Side-chain recognition in a minibinder against an HPt domain protein

The target is an HPt domain-containing protein from the Bacteroidota/Chlorobiota group, and the sequence used may be a single domain of it.

Target sequence: MKIPDDPFVQELLPEFIDTWMDDLQNNMPKYLESKNSTELYRLAHTLKGSCLQFGLDEIAAKGIELMEYAKNEEWSKANEIANSLLGLFKNAKDFLIEKGLYEIE

Starting sequence of the 73-residue minibinder: HLTEEEKEELSQRLVRYVNLKLIIKFQKMPPEDVTDEELDETIDKMADENGLNEKAKKILKKSFIEWYKENFQ

Structure prediction before any mutation:
């Protein structure tokens, strides 16, 4: 995964990533289980928009896919994307840990 | 001694930095709980805490409010 080189982005990425991983663990499963297409779409839309601002383009692309699956109520495909999202954020977190950016703060 | 161009460049970078901090801040807040007044007040507070001058704060507020309403339905 490509992580932005901008120092301002890198400084803020740990909190951004941790905040999203918390939301993906605590809220997204509820929306999937209840088949709440409206809330899942909203989460995916915010994920896309915020990840684009932080330069996490691969995750933003998954957000776009999830928006479509939530809108069309394609729950099997939505679950597949949801299962991959935590892994993508964990990969970004591991990259920052390897660069020492989590420990410098 | 900073040139006028260097001062403007630093201001733009600071606006971008505060914009990113605001994204994280509002991600922690349910969108249904955010009124127009709270959006305005939160941006003002974050801008002041990070030393934005009045020109930079106006730029940030206009751009962030537009982005927020588009992306946080």
């Amino acid at each position: 995964m490509k992580i932005p080189d901008d120092p301002f982005v890198q400084e803020l990425l740990p909190e951004f990533i941790d905040t999203w991983m918390d939301d993906l663990q605590n809220n997204m499963p509820k929306y999937l289980e209840s088949k709440n297409s409206t809330e899942l779409y909203r989460l995916a839309h915010t994920l896309k928009g915020s990840c684009l601002q932080f330069g996490l383009d691969e995750i933003a692309a998954k957000g776009i896919e999830l928006m479509e699956y939530a809108k069309n109520e394609e729950w099997s495909k939505a679950n597949e994307i949801a299962n991959s999202l935590l892994g993508l954020f964990k990969n970004a977190k591991d990259f920052l840990i390897e660069k020492g950016l989590y420990e410098i703060e | 001694h900073l040139t006028e161009e260097e001062k403007e460049e630093l201001s733009q970078r600071l606006v971008r930095y505060v914009n990113l901090k605001l994204i994280i801040k509002f991600q922690k807040m349910p969108p249904e709980d955010v009124t127009d007044e709270e959006l305005d007040e939160t941006i003002d507070k974050m801008a002041d805490e990070n030393g934005l001058n009045e020109k930079a704060k106006k730029i940030l507020k206009k751009s962030f409010i537009e982005w927020y309403k588009e992306n946080f339905q």

The site is largely helical. It combines nonpolar target residues (F8, V9, L12, F16, W20, F54) with acidic ones (D6, E11, E15, D22, D23) and a mostly polar stretch that includes R42, H45, T46, G49, S50 and Q53. The binder meets it with helix 1, helix 3 and the loop following each.

All structures are computed, as is every verdict of stronger, weaker or unchanged binding, and none is measured. Each variant carries substitutions in the binder and is compared with the parent sequence, the best design up to that point.

1. With L20I and W67Y together, the modelled interface deteriorates sharply. In the parent sequence, binder L20 rests against target V9, L12, Q53 and F54, while W67 in helix 3 covers target G49, S50 and Q53. The variant cannot be placed reliably on the target, so its contacts are unknown and neither substitution can be singled out.

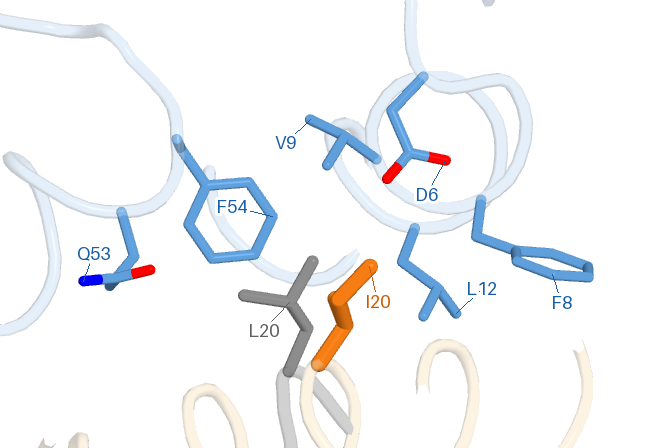
Binder L20I beside target V9, L12, Q53 and F54, with the old side chain gray, the new one orange and target residues blue. Each close-up shows one of several predicted models, with close polar atoms joined by dashes; the text counts only contacts that most of the models share.

2. I24K makes the modelled interface deteriorate. From helix 1, isoleucine touches target L12, E15, F16 and F54. Lysine forms a salt bridge with E15 but leaves both aromatic rings, and binder Q27 loses its hydrogen bond to target W20. The new ion pair apparently does not repay these losses.

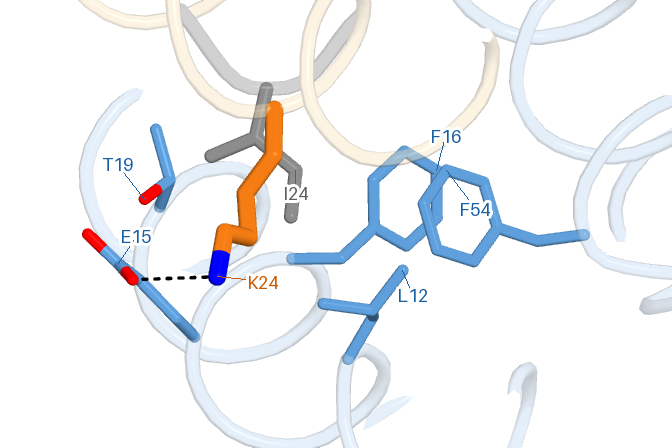
Binder I24K with target L12, E15, F16, T19 and F54.

3. Combining L20T and P31Y brings a large deterioration in the modelled interface. Threonine is smaller and more polar than the leucine that lies against target V9, L12 and F54, whereas binder P31, in a loop, only grazes target R42. This makes position 20 the likelier cause, but the substitutions are not separated and no dependable binding geometry emerges.

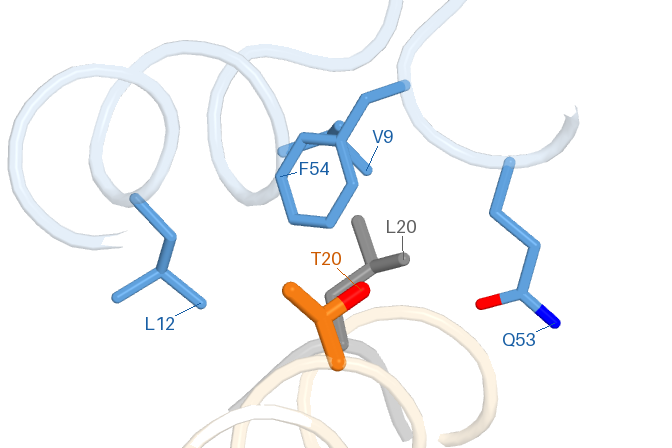
Binder L20T near target V9, L12, Q53 and F54.

4. With I23Y, the modelled interface deteriorates greatly. The helix 1 isoleucine fits against target S50, Q53 and F54, and tyrosine retains only Q53 and F54. Its long, rigid ring is probably a poor shape for a space that suits a compact branched side chain.

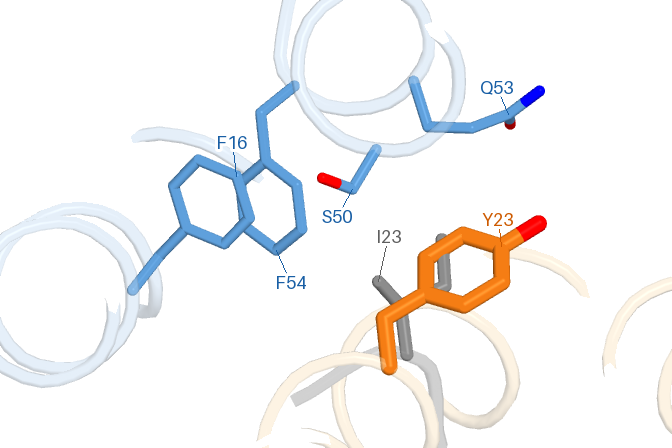
Binder I23Y with target F16, S50, Q53 and F54.

5. N19H and I23H together cause the modelled interface to deteriorate. Binder position 19, in helix 1, only brushes target Q53 with either side chain. At position 23, histidine behaves like tyrosine, keeping target Q53 and F54 but losing S50. A flat ring again seems a poor replacement for isoleucine, although N19H may contribute.

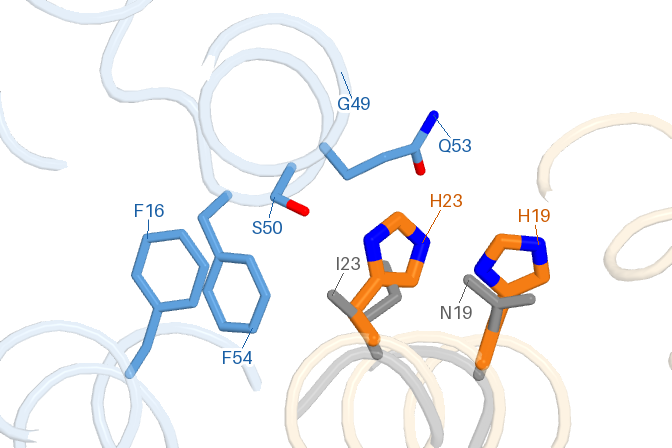
Binder I23H and N19H with target F16, G49, S50, Q53 and F54.

6. R13F leaves the modelled interface essentially unchanged. At this helix 1 position, both arginine and phenylalanine lean on target F8, and an aromatic partner seems to offer that ring no advantage over arginine's long side chain. The parent sequence keeps R13.

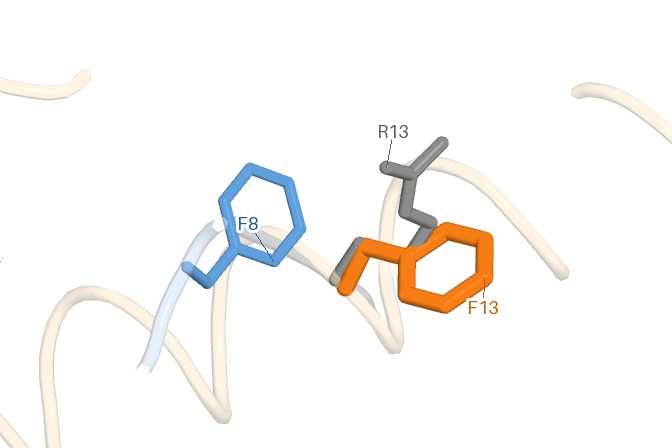
Binder R13F next to target F8.

7. With W67F and F72W, the modelled interface improves. Binder F67 stays against target G49 and Q53 but gives up S50, and W72, in the terminal loop, maintains contact with target T46. Binder K28 shifts its salt bridge from target E15 to D22 and meets D23, while binder N71 reaches target G49. Redistributing aromatic bulk may seat the binder better, though this variant cannot apportion the credit. Both substitutions enter the parent sequence.

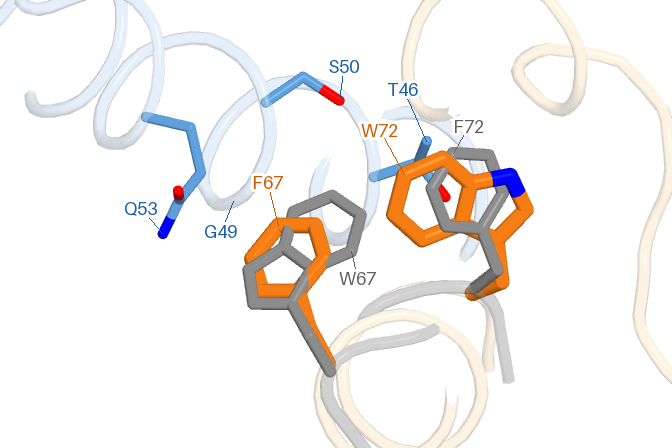
Binder W67F and F72W with target T46, G49, S50 and Q53.

8. I23L produces a steep deterioration in the modelled interface. Leucine keeps target Q53 and F54 but loses S50, and backbone hydrogen bonds from binder N71 and Q73 to target T46 and H45 disappear. Leucine matches isoleucine in size but branches one carbon farther from the backbone, which suggests that shape matters here beyond hydrophobicity.

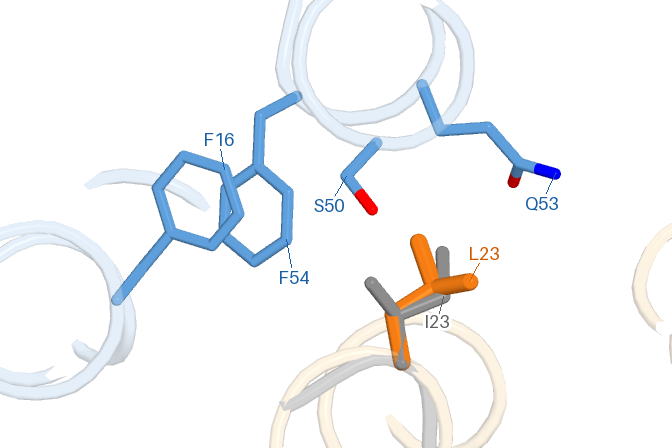
Binder I23L beside target F16, S50, Q53 and F54.

9. When L20A is paired with Q73N, the modelled interface deteriorates severely. Alanine removes most of the side chain that spans target V9, L12, Q53 and F54, and the variant has no trustworthy bound structure. The binder's terminal Q73 bonds to target H45 through its backbone, which asparagine also offers, so the missing leucine is the more plausible cause.

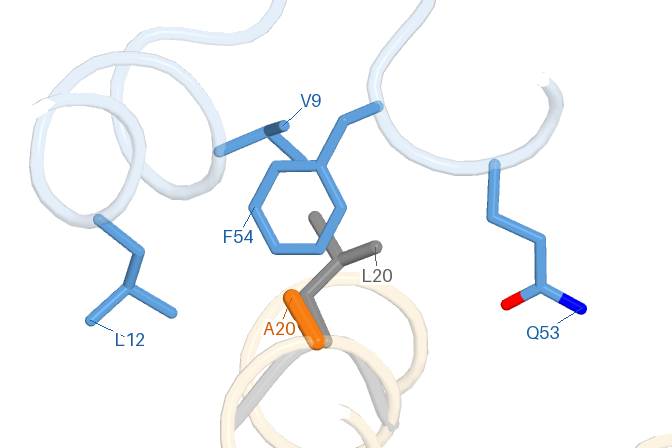
Binder L20A with target V9, L12, Q53 and F54.

10. I24K is tested on the present parent sequence, and the modelled interface deteriorates sharply. Isoleucine here contacts target E15, F16 and F54, while the lysine variant yields no reliable placement. As in variant 2, a charged side chain seems ill suited to a position beside aromatic rings.

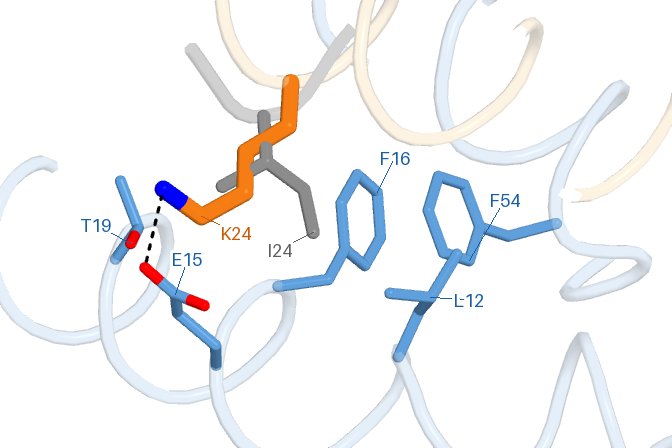
Binder I24K near target L12, E15, F16, T19 and F54.

11. With I23L and A56I, the modelled interface deteriorates greatly. Binder position 56, in helix 3, has no lasting target contact in either form. Leucine this time retains target S50, Q53 and F54, so losing S50 cannot be the general explanation at position 23. As in variant 8, backbone bonds to target T46 and H45 are lost, hinting that leucine disturbs how the binder's tail sits.

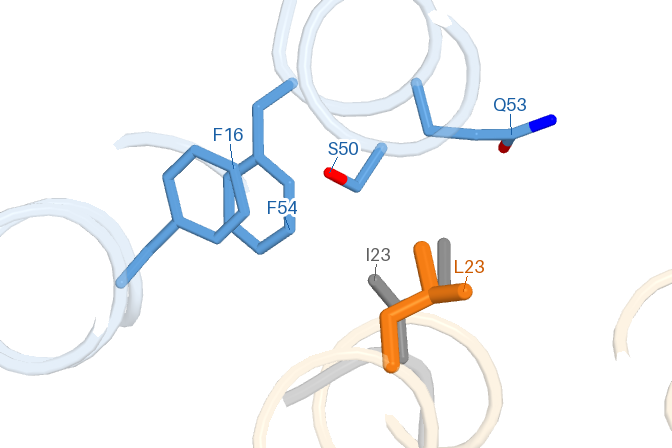
Binder I23L with target F16, S50, Q53 and F54.

12. After R16L, the modelled interface holds steady. The helix 1 arginine forms a salt bridge with target D6, whereas leucine makes no persistent contact. That ion pair appears to contribute little, as is common where water competes for the charges. The substitution is not carried forward.

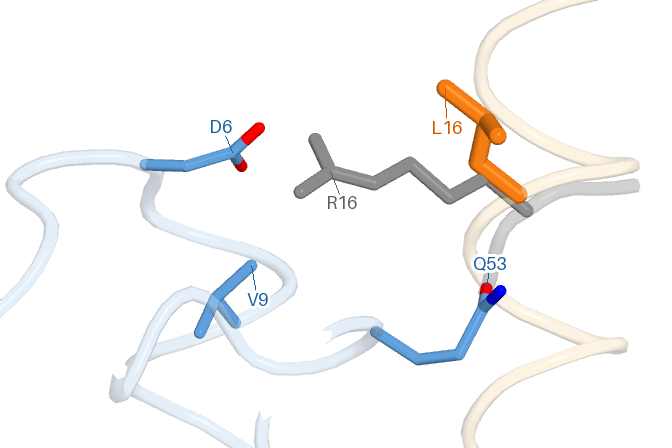
Binder R16L near target D6, V9 and Q53.

13. Y17K and W72N together make the modelled interface deteriorate. The helix 1 tyrosine lies across target F8, E11 and L12 and hydrogen bonds to E11. Lysine keeps F8 and forms a salt bridge with E11 but loses L12. Binder N72 replaces packing against target T46 with a hydrogen bond. Both substitutions trade aromatic surface for a polar interaction, and either could be responsible.

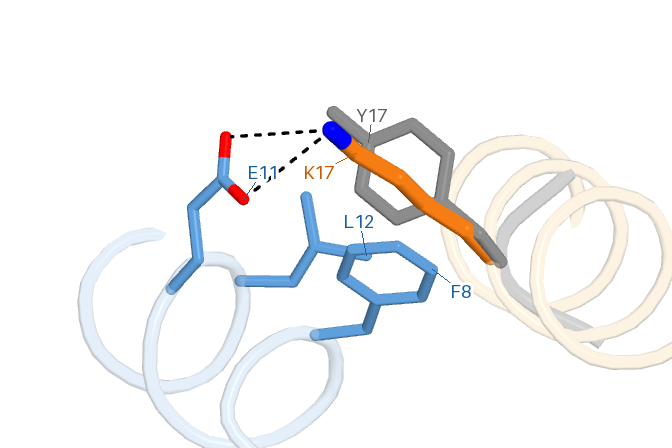
Binder Y17K with target F8, E11 and L12.

14. N19I improves the modelled interface. Asparagine only skims target Q53, and isoleucine makes no steady contact, so direct contacts do not explain the gain. Elsewhere, binder Q27 acquires a hydrogen bond to target D23, and binder R16 releases target D6. Isoleucine favors helical structure more than asparagine does and may steady helix 1. N19I joins the parent sequence.

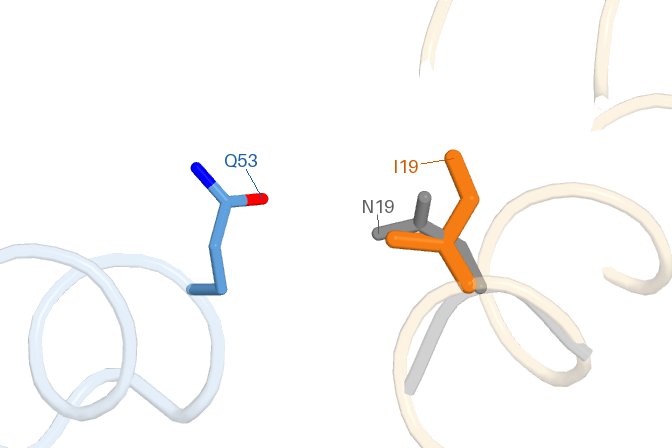
Binder N19I beside target Q53.

15. With E9K and W72V, the modelled interface deteriorates. Binder position 9, in helix 1, does not engage the target with either charge. At position 72, tryptophan rests on target T46, while valine makes only glancing contact with T46 and R42. Binder Q27 and K28 also lose their links to target D23 and D22. The contacts point toward W72V without isolating it.

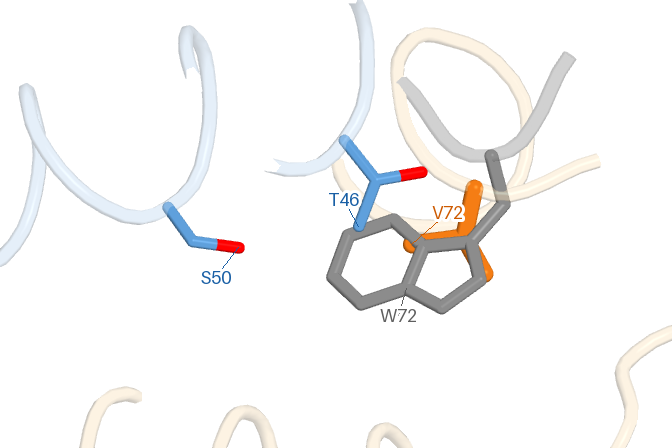
Binder W72V with target T46 and S50.

16. Pairing E9K with F67W causes the modelled interface to deteriorate. Binder K9 remains out of contact. The restored tryptophan regains target S50 and hydrogen bonds to the backbone of G49, but binder Q27 loses its bond to target D23 and binder K28 its bridge to target D22. The larger ring may gain locally at a cost elsewhere, although an effect of E9K cannot be excluded.

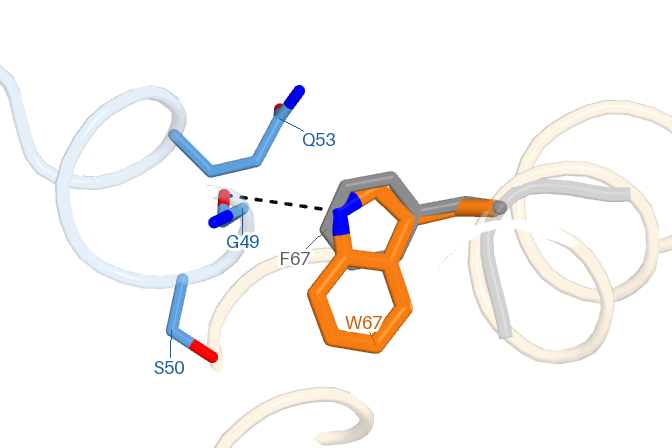
Binder F67W beside target G49, S50 and Q53.

17. With W72V alone, the modelled interface deteriorates. Contact with target T46 again becomes marginal, binder Q27 releases target D23, and binder K28 returns from target D22 to E15. W72V is therefore enough to do harm without E9K, probably because valine is too short to cover T46.

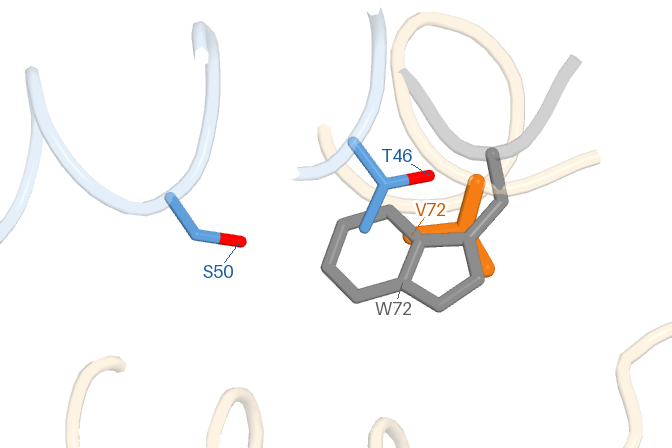
Binder W72V near target T46 and S50.

18. When I23L is made in the parent sequence carrying I19, the modelled interface deteriorates severely. Leucine keeps target Q53 and F54 but slips off S50. The bond between the backbones of binder N71 and target T46 is lost, as in both earlier leucine variants, supporting the inference that branching at position 23 affects the fit beyond its immediate neighbors.

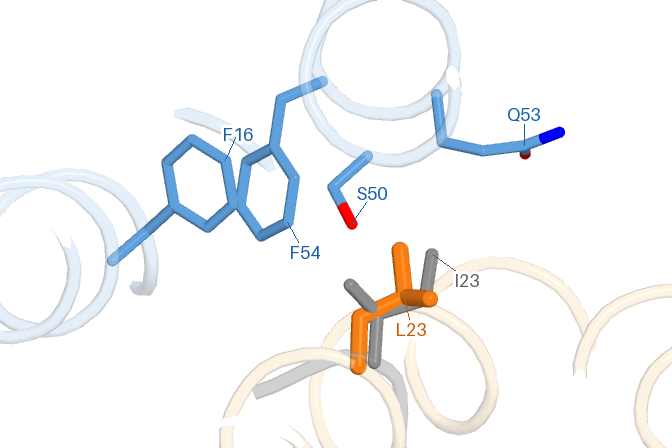
Binder I23L near target F16, S50, Q53 and F54.

19. Q27K leads the modelled interface to deteriorate. Glutamine, at the end of helix 1, hydrogen bonds to target W20, D23 and the backbone of T19. Lysine touches the same residues but exchanges that network for a salt bridge with D23, while binder K28 moves from target D22 to E15. An amide both donates and accepts hydrogen bonds, which probably suits this spot better than an amine that only donates.

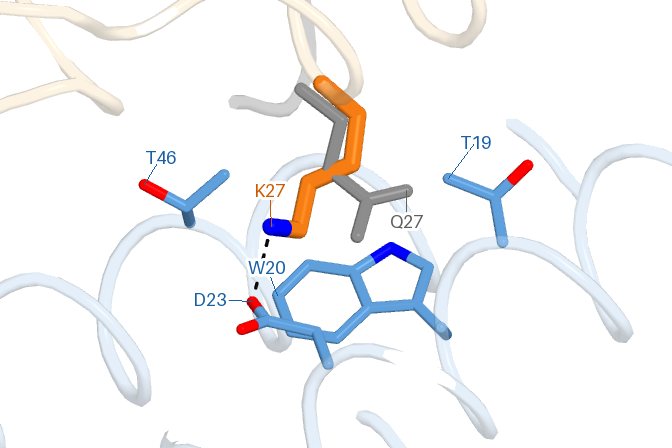
Binder Q27K with target T19, W20, D23 and T46.

The best design is variant 14, which carries N19I, W67F and F72W. Its modelled interface is greatly improved over the starting one and is predicted with confidence.

Final sequence: HLTEEEKEELSQRLVRYVILKLIIKFQKMPPEDVTDEELDETIDKMADENGLNEKAKKILKKSFIEFYKENWQ

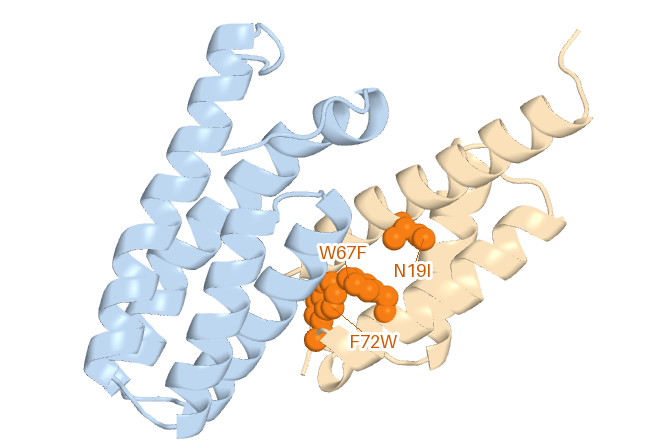
The final complex, with the target pale blue, the binder pale orange and side chains that differ from the start as orange spheres.

Against this target, the predictions favor a core of aliphatic binder residues, L20, I23 and I24, gathered around target F54. Position 23 prefers isoleucine specifically, with rings and even leucine faring poorly, and position 24 does better with isoleucine than with lysine despite the nearby target E15. Leucine is the safest choice at position 20, although its replacements are tested only alongside other substitutions.

Around this core, the predictions favor aromatic side chains on the binder: Y17 over target F8, E11 and L12, F67 against target G49 and Q53, and W72 on target T46. Of these, only position 72 is tested alone. Binder Q27 supplies an amide for target T19, W20 and D23, and binder K28 pairs with target D22 in both improved designs. Away from direct contact, binder position 19 prefers isoleucine to asparagine, while positions 13 and 16 tolerate the nonpolar replacements tried. The models argue against reshaping the core, shrinking W72, or giving up close packing or a hydrogen bond network for a new salt bridge.